Substitutions in an antibody Fv against a BspA family surface protein

The target is a BspA family leucine-rich repeat surface protein from Mycoplasma capricolum.

Target sequence, whose residues carry no prefix: PKEIKSLRNAFANRFEHHKEVTGFETWDTSEIIDMSYTFYNNETINVDLSSWKTDKVTNMQGMFKNAIKFNNNGKPLSWNTTKVT

Starting Fv, numbered sequentially along its heavy (H:) and light (L:) chains: VH: EVQLQQSGAELVKPGASVKLSCKASGYTYNFEDIHWVKQRPGQGLEWIGLIITFNDETYYNEKFKTRATLTVDKSSSTAYMQLSSLTSEDSAVYYCARLKLFDIEDDEEVWGTGTTVTVSS VL: QIVLTQSPALMAASPGEKVTITCSVSSSVRTSNLHWYQQKSETSPKPWIYGTSKLASGVPIRFSGSGSGTSYSLTISSLEAEDAATYYCQQVLKPPVTFGGGTKLEIK

Structure prediction before any mutation:
């Protein structure tokens, strides 16, 4: 996946019912630039994403919009967002 | 600008298969989800299915589920739809499209120009 | 599956008239998942209104959309000759994605 630079819509609910995907919280995101709408409309997501690296991310627009249960599995989230515009 | 370039017209016999292509260009990063839509002459629009290009996950309209196969080739940014066991009812224009599943303002919706399939004996 | 019923199937109106096209949905959908397309002969559908009321790029401001739940509409405040086309509503809330049967709008 190092050739992948975008998680745009990756885990967004395309429809009201969506197949759950697991294991992605451990992925190496160090080369990702675009995380816009990654979990858009994903009303059930609540996993610890602290291991994701966001240093190169420039776009997080709508990443968690309508992700109403997301709370980073109850843990603080301290991403580097210095390049996010 | 994102563009979807579809393959040329197909003339096929009943019972055969056809594989249509949809080449994406203009994406800065990975090309995104591709939907396929059928329109018979003078008729409305009928959704065939969706392939999520990120992980190859597919959704099919039950009407087409046993005959349609959606695939992608990420190296060429090309989506494919194969339709088997063709009948005259499959004579139609087939579009590929990046549809809005959300009302996101910057999520540009793009349609291909369509591929005409004619099934005749 | 969610059935969208458009009314009327065919209509004609004079330039300058107000035109309203309706889309009745068999079960409630979200406003964010209801879209409209314009299609002229021999061309692919063009995105026209998305999220019930938002105009796609390049769409004249005489077009508007409204609705909620099971009832949606597209309105042209003052019809122009270039608006002659077939208009489709679409829901994207639940698979299969479905379209209305279309409303063919002609100029008198």
């Amino acid at each position: 996946p190092k050739e992948i630079k975008s998680l745009r819509n990756a885990f967004a609910n395309r429809f009201e019912h969506h197949k759950e995907v697991t294991g992605f919280e451990t992925w190496d995101t160090s080369e990702i630039i675009d995380m816009s709408y990654t979990f858009y409309n994903n009303e059930t997501i609540n996993v610890d994403l602290s291991s994701w690296k966001t240093d190169k991310v420039t776009n997080m627009q709508g990443m968690f919009k309508n992700a109403i249960k997301f709370n980073n599995n109850g843990k603080p989230l301290s991403w580097n967002t210095t390049k996010v515009t | 600008e994102v563009q979807l370039q579809q393959s040329g017209a197909e003339l096929v016999k009943p019972g055969a298969s056809v594989k249509l292509s949809c080449k994406a260009s203009g994406y800065t990063y990975n090309f995104e989800d591709i939907h396929w839509v059928k329109q018979r002459p003078g008729q409305g629009l009928e959704w065939i299915g969706l392939i999520i290009t990120f992980n190859d996950e597919t959704y099919y309209n039950e009407k087409f589920k046993t005959r349609a196969t959606l695939t992608v080739d990420k190296s060429s940014s090309t989506a494919y739809m194969q339709l088997s066991s063709l009948t005259s009812e499959d004579s139609a224009v087939y579009y590929c499209a990046r549809l809005k599943l959300f009302d996101i303002e910057d999520d540009e919706e793009v349609w291909g120009t369509g591929t005409t399939v004619t099934v005749s004996s | 599956q969610i059935v969208l019923t458009q009314s009327p199937a065919l209509m004609a109106a004079s330039p300058g008239e107000k035109v309203t096209i309706t889309c009745s949905v068999s079960s409630s959908v979200r406003t964010s998942n209801l879209h409209w397309y314009q299609q002229k002969s021999e061309t692919s559908p063009k995105p026209w209104i998305y999220g019930t009321s938002k105009l796609a790029s390049g769409v004249p401001i005489r077009f508007s959309g409204s609705g909620s739940g099971t009832s949606y509409s597209l309105t042209i405040s003052s019809l122009e000759a270039e608006d002659a086309a077939t208009y489709y509503c679409q829901q994207v809330l639940k698979p299969p994605v479905t379209f209305g049967g279309g409303t063919k709008l002609e100029i008198k």

All structures and binding effects described here are computed predictions, not measurements.

The first variant combines H:Tyr29Phe, H:Glu32Ala and L:Leu93Ala, and is a poorer predicted binder than the start. It cannot be placed reliably on the target, so its contacts are unknown. Losing the salt bridge from H:Glu32 to Arg8 is a plausible cause, but the other substitutions also trim side chains at the interface.

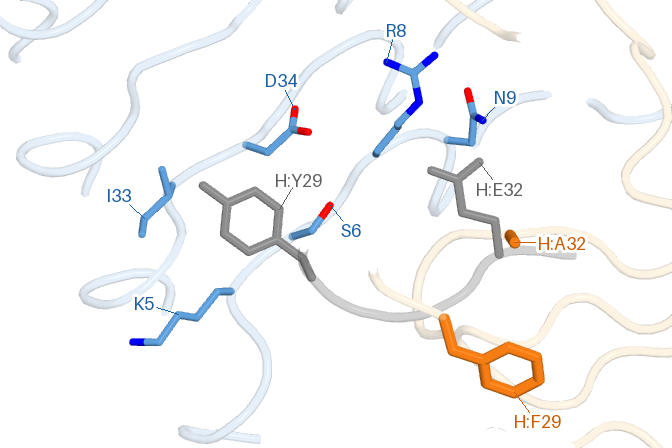
H:Tyr29Phe and H:Glu32Ala are overlaid on the starting pose near Lys5, Arg8 and Asp34, with old side chains gray, new ones orange and target residues blue. Only one of the repeated predictions is pictured each time, with dashes for its possible hydrogen bonds; the text follows the consensus of the predictions, so the two can differ.

With H:Ile104Val, L:Lys94Tyr and L:Val97Leu, computed binding is about unchanged, and the starting design is retained. Both aliphatic replacements keep their partners, Tyr37 and Tyr40 for H:104 and Phe15 for L:97. L:Tyr94 cannot form the lysine's salt bridge to Glu16, but L:Arg30 makes one instead, which may compensate.

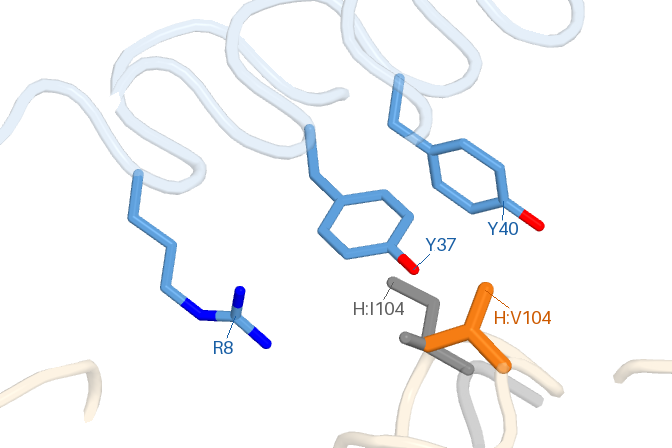
H:Ile104Val is shown with Arg8, Tyr37 and Tyr40.

H:Tyr59Arg alone has a neutral predicted effect and is not kept. This CDR-H2 position leaves Phe15 to lie against His18 and hydrogen-bond to it, while L:Lys94 loses its hold on Glu16. The gains and losses may cancel.

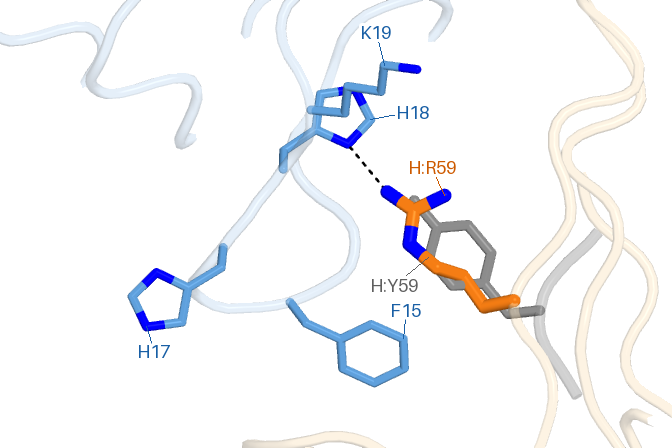
H:Tyr59Arg is shown with Phe15, His18 and Lys19.

Pairing H:Ile52Val with H:Ile104Leu also leaves predicted binding near that of the start, which stays in place. H:Val52 still rests on Arg14, and H:Leu104 on Tyr37 and Tyr40. These tyrosines appear to accept several aliphatic shapes.

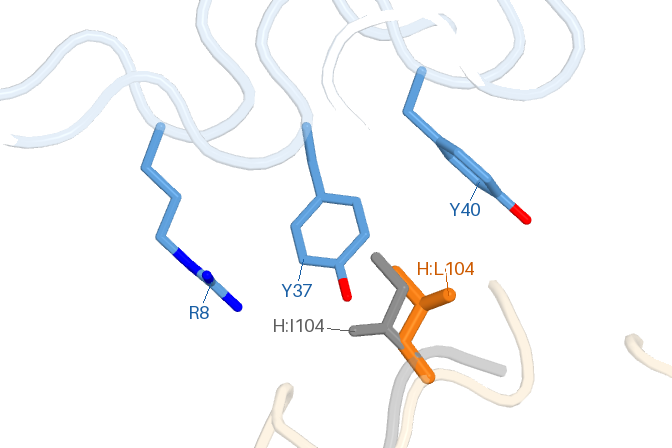
H:Ile104Leu appears beside Arg8, Tyr37 and Tyr40.

H:Leu50Phe with L:Pro95Ala is predicted to strengthen binding, and this variant becomes the best design so far. The leucine touched only Phe15, whereas the larger ring also reaches Arg14. L:Ala95 stays against Phe15, H:Tyr59 leaves it, and H:Phe102 gains contact with Asn9 and Arg14. An aromatic face suits both arginine and phenylalanine, although the two substitutions cannot be credited separately.

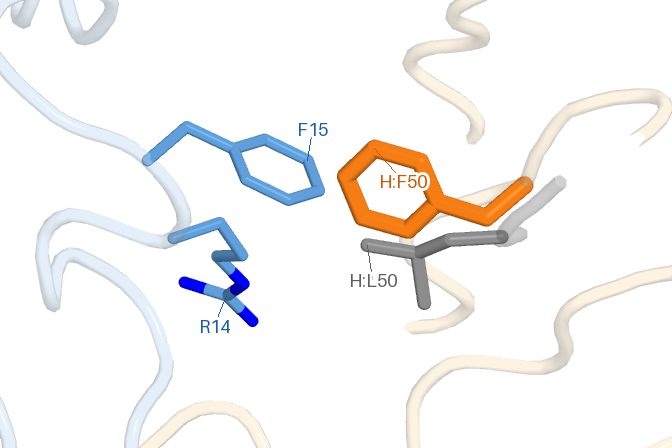
H:Leu50Phe is shown with Arg14 and Phe15.

On this new background, H:Leu101Ile makes little difference to computed binding and is set aside. Either isomer lies against Arg14 and Phe15, so the branch point of this CDR-H3 side chain seems unimportant.

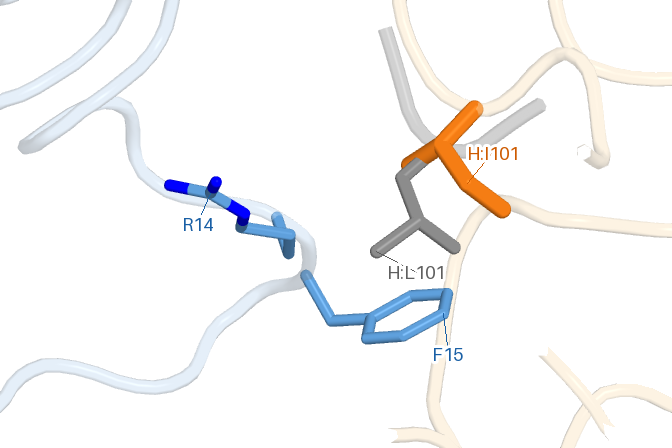
H:Leu101Ile appears beside Arg14 and Phe15.

When H:Phe54Lys, H:Asp103Thr and H:Asp107Gln are made together, computed binding goes down sharply. No dependable model of the complex emerges, and the variant is dropped. H:Phe54 had occupied a nonpolar patch of Ile4, Leu7, Ala10, Phe11 and Trp27, where a charged lysine would probably be unfavorable. The aspartates also made contacts, H:Asp103 a backbone hydrogen bond to Tyr40 and H:Asp107 a salt bridge to Arg8, so the cause remains open.

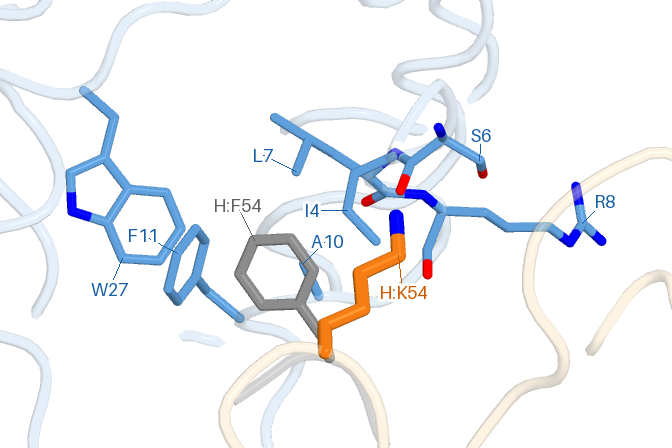
H:Phe54Lys is overlaid on the earlier pose near Leu7, Ala10, Phe11 and Trp27.

For H:Asp107Asn alone the predicted effect is positive, and the substitution is carried forward. The neutral amide gives up the salt bridge and only grazes Arg8. Meanwhile, H:Glu105 and H:Asp106 gain backbone hydrogen bonds to that arginine, and H:Glu32 bonds to Asn9. One less charge may let this very acidic loop settle more favorably around Arg8.

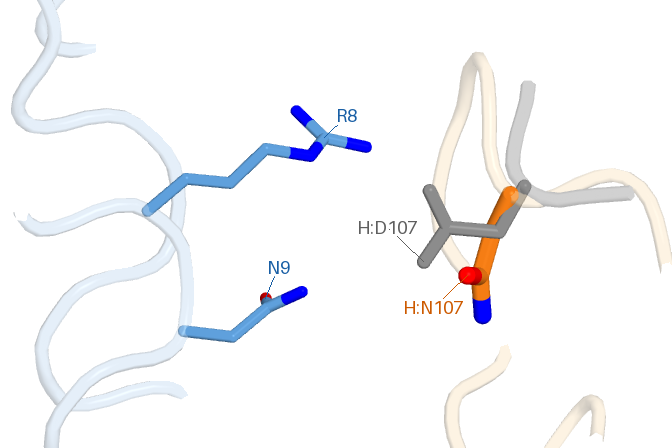
H:Asp107Asn is shown with Arg8 and Asn9.

The variant carrying H:Asp56Ser, H:Phe102Leu and L:Val92Thr is a much poorer predicted binder and is discarded. H:Leu102 keeps Asn9, Ala12 and Tyr40 but loses Arg14. Hydrogen bonds from H:Asn30 to the Lys5 backbone and from H:Glu32 to Asn9 also disappear. H:56 and L:92 make little or no target contact before or after, so the local changes hardly explain so large a fall.

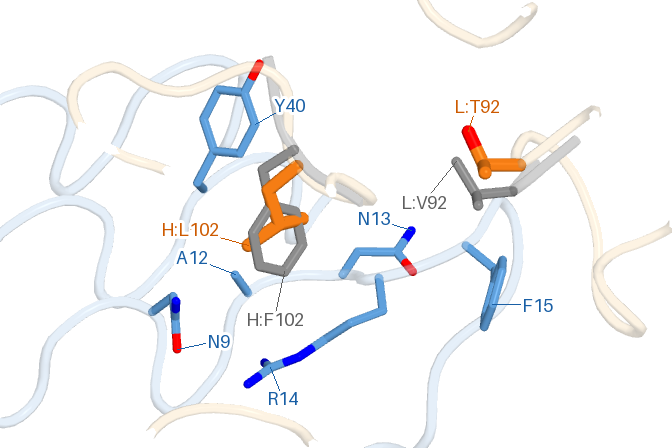
H:Phe102Leu and L:Val92Thr are shown with Asn9, Arg14, Phe15 and Tyr40.

H:Asp33Ser, H:Glu105Asp and L:Leu93Tyr together are predicted to weaken binding greatly, and none is kept. The bound arrangement is too uncertain to interpret. Previously, H:Glu105 made a backbone hydrogen bond to Arg8, L:Leu93 brushed Phe15 and Glu16, and H:Asp33 formed a salt bridge with Arg14. Serine cannot supply that charge pair, which makes it a reasonable but unproven suspect.

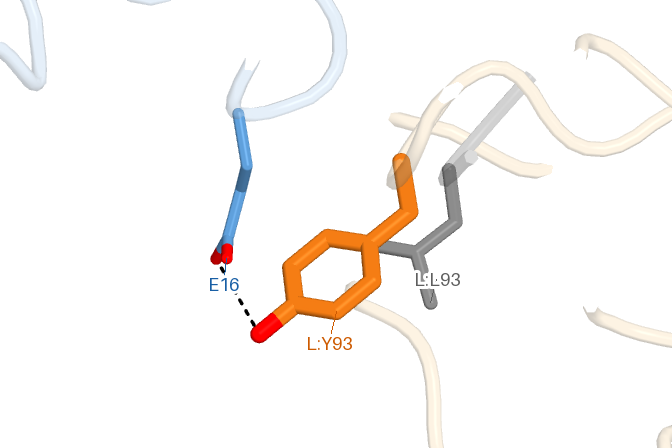
L:Leu93Tyr appears beside Glu16.

H:Phe50Leu and L:Ala95Pro restore two starting residues, here accompanied by L:Val29Ile. The predicted effect is negative, so the best design so far stands. The restored residues keep the partners of those they replace, and L:29 has no stable target contact. Elsewhere, H:Asn30 loses Lys5 and Ser6, and H:Phe102 loses Asn9, suggesting that the phenylalanine and alanine pair helps seat the wider interface.

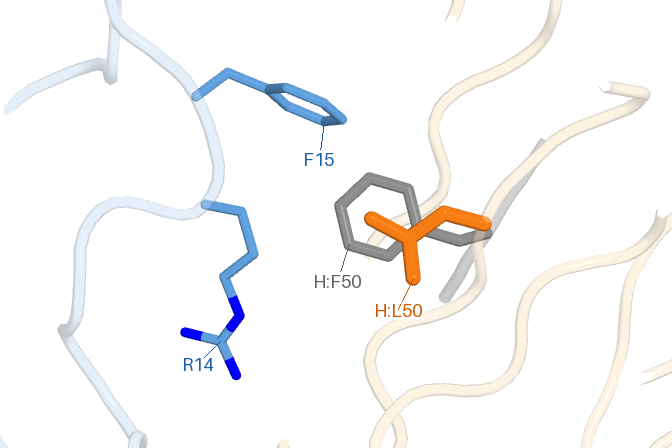
H:Phe50Leu is shown with Arg14 and Phe15.

L:Lys94Arg leaves computed binding essentially level, and lysine is retained. Arginine reproduces both the packing and the salt bridge with Glu16, as expected of another long, positively charged side chain.

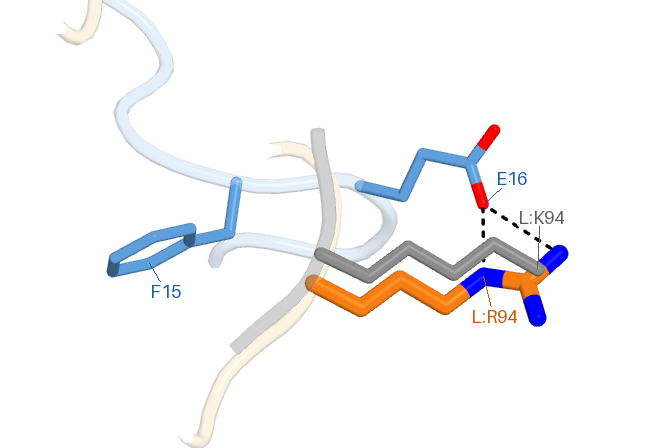
L:Lys94Arg is shown with Phe15 and Glu16.

Combining H:Phe54Met, H:Leu101Tyr and H:Asp103Arg has a strongly negative predicted effect. The variant yields no trustworthy pose and is dropped. It removes the ring that lay on Ala10, Phe11 and Trp27, adds bulk beside Arg14 and Phe15, and reverses a charge near Tyr40. Any of these could contribute.

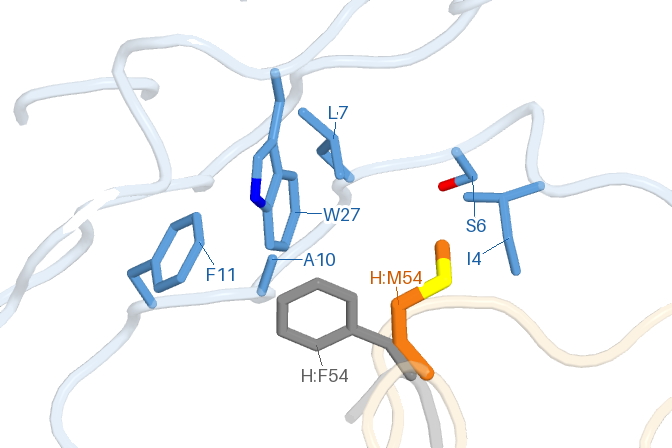
H:Phe54Met is overlaid on the earlier pose near Ala10, Phe11 and Trp27.

Made by itself, H:Phe102Leu has no clear predicted effect and is not adopted. Leucine holds Asn9 and Tyr40 while releasing Ala12 and Arg14. The earlier steep fall therefore seems to have required H:Asp56Ser or L:Val92Thr, alone or in combination with the other changes.

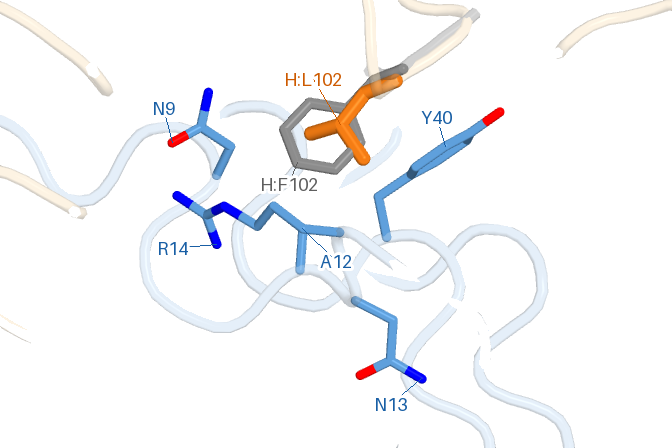
H:Phe102Leu is shown with Asn9, Ala12, Arg14 and Tyr40.

With H:Phe54Pro, H:Asn55Leu and L:Leu93Lys, computed binding goes up, and all three enter the best design so far. H:Leu55, replacing an asparagine with no lasting contact, takes over Ala10, Phe11 and Trp27 from the phenylalanine, while H:Pro54 rests on Ile4. L:Lys93 forms a main-chain hydrogen bond with the backbone of Glu16. Individual contributions are unresolved, but the nonpolar patch apparently can be covered from either CDR-H2 position.

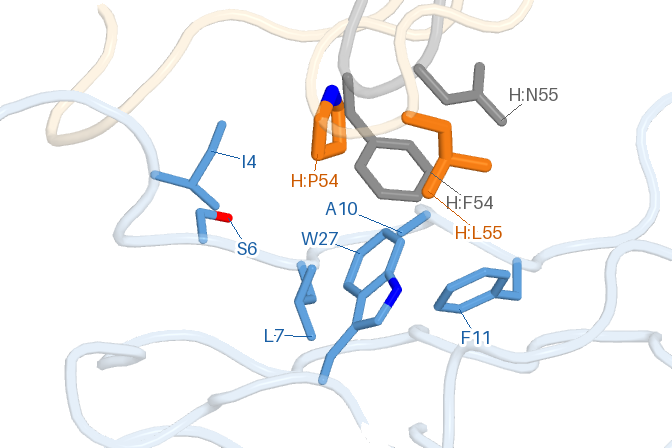
H:Phe54Pro and H:Asn55Leu are shown with Ile4, Ala10, Phe11 and Trp27.

H:Tyr29Glu, H:Leu55Phe and H:Asp106Gly give a far poorer predicted binder, which is not kept. The tyrosine spanned Lys5, Ser6, Ile33 and Asp34, whereas glutamate touches only Lys5 and may be repelled by Asp34. H:Phe55 keeps Phe11 and Trp27 but exchanges Ala10 for Val21, and H:Gly106 loses the backbone hydrogen bond to Arg8. Reduced packing, altered fit and a more flexible loop may all play a part.

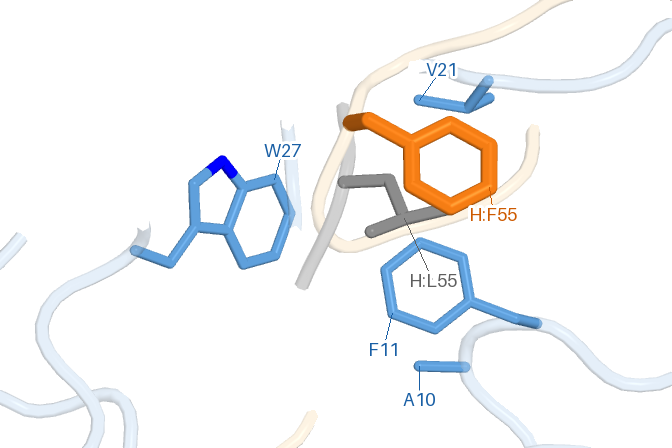
H:Leu55Phe is shown with Ala10, Phe11, Val21 and Trp27.

H:Phe102Leu, H:Glu105Pro and L:Val92Tyr are together predicted to strengthen binding, and are adopted. Here H:Leu102 keeps all the partners of the phenylalanine. H:Pro105 gives up a hydrogen bond to Gln61, preserves the backbone bond to Arg8 and lays its ring against Tyr37. L:Tyr92 packs against Phe15, which valine scarcely reached. Since H:Phe102Leu was neutral on an earlier background, the proline and tyrosine are the likelier contributors, though neither is tested alone.

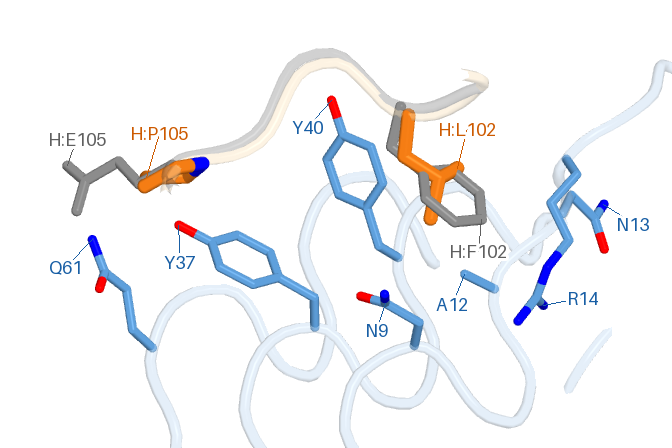
H:Phe102Leu and H:Glu105Pro are shown with Arg14, Tyr37, Tyr40 and Gln61.

This variant is the best overall and a far better predicted binder than the start, with a confidently modelled interface. It carries H:Leu50Phe, H:Phe54Pro, H:Asn55Leu, H:Phe102Leu, H:Glu105Pro, H:Asp107Asn, L:Val92Tyr, L:Leu93Lys and L:Pro95Ala.

Final sequence: VH: EVQLQQSGAELVKPGASVKLSCKASGYTYNFEDIHWVKQRPGQGLEWIGFIITPLDETYYNEKFKTRATLTVDKSSSTAYMQLSSLTSEDSAVYYCARLKLLDIPDNEEVWGTGTTVTVSS VL: QIVLTQSPALMAASPGEKVTITCSVSSSVRTSNLHWYQQKSETSPKPWIYGTSKLASGVPIRFSGSGSGTSYSLTISSLEAEDAATYYCQQYKKAPVTFGGGTKLEIK

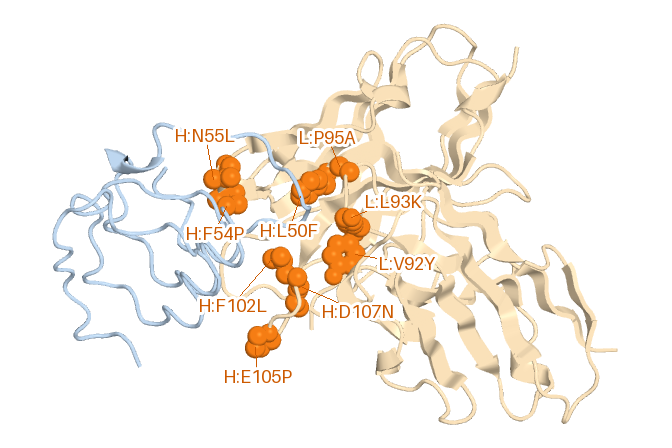
The final complex has the target in pale blue and the binder in pale orange, with side chains that differ from the start as orange spheres.

For this target, the predictions favor a nonpolar and aromatic enclosure around Arg14 and Phe15, with phenylalanine at H:50, tyrosine at L:92, alanine at L:95 and aliphatic residues at H:101 and L:97. They also favor hydrophobic cover for Ala10, Phe11 and Trp27, supplied in the best design by H:Leu55 beside H:Pro54, and a tyrosine at H:29 across Lys5, Ser6, Ile33 and Asp34. The surface around Tyr37 and Tyr40 is more permissive, accepting leucine or phenylalanine at H:102, several aliphatic residues at H:104 and proline at H:105.

The favored designs pair H:Glu32 with Arg8, H:Asp33 with Arg14, and a basic residue at L:94 with Glu16. Further charge pairing need not help, since neutral asparagine is preferred to aspartate at H:107, with CDR-H3 holding Arg8 through backbone hydrogen bonds. The changes to avoid, inferred only from combined substitutions, are removing the acids at H:32 and H:33, putting a charge at H:29 or against the Trp27 patch, and crowding H:101 with a large ring.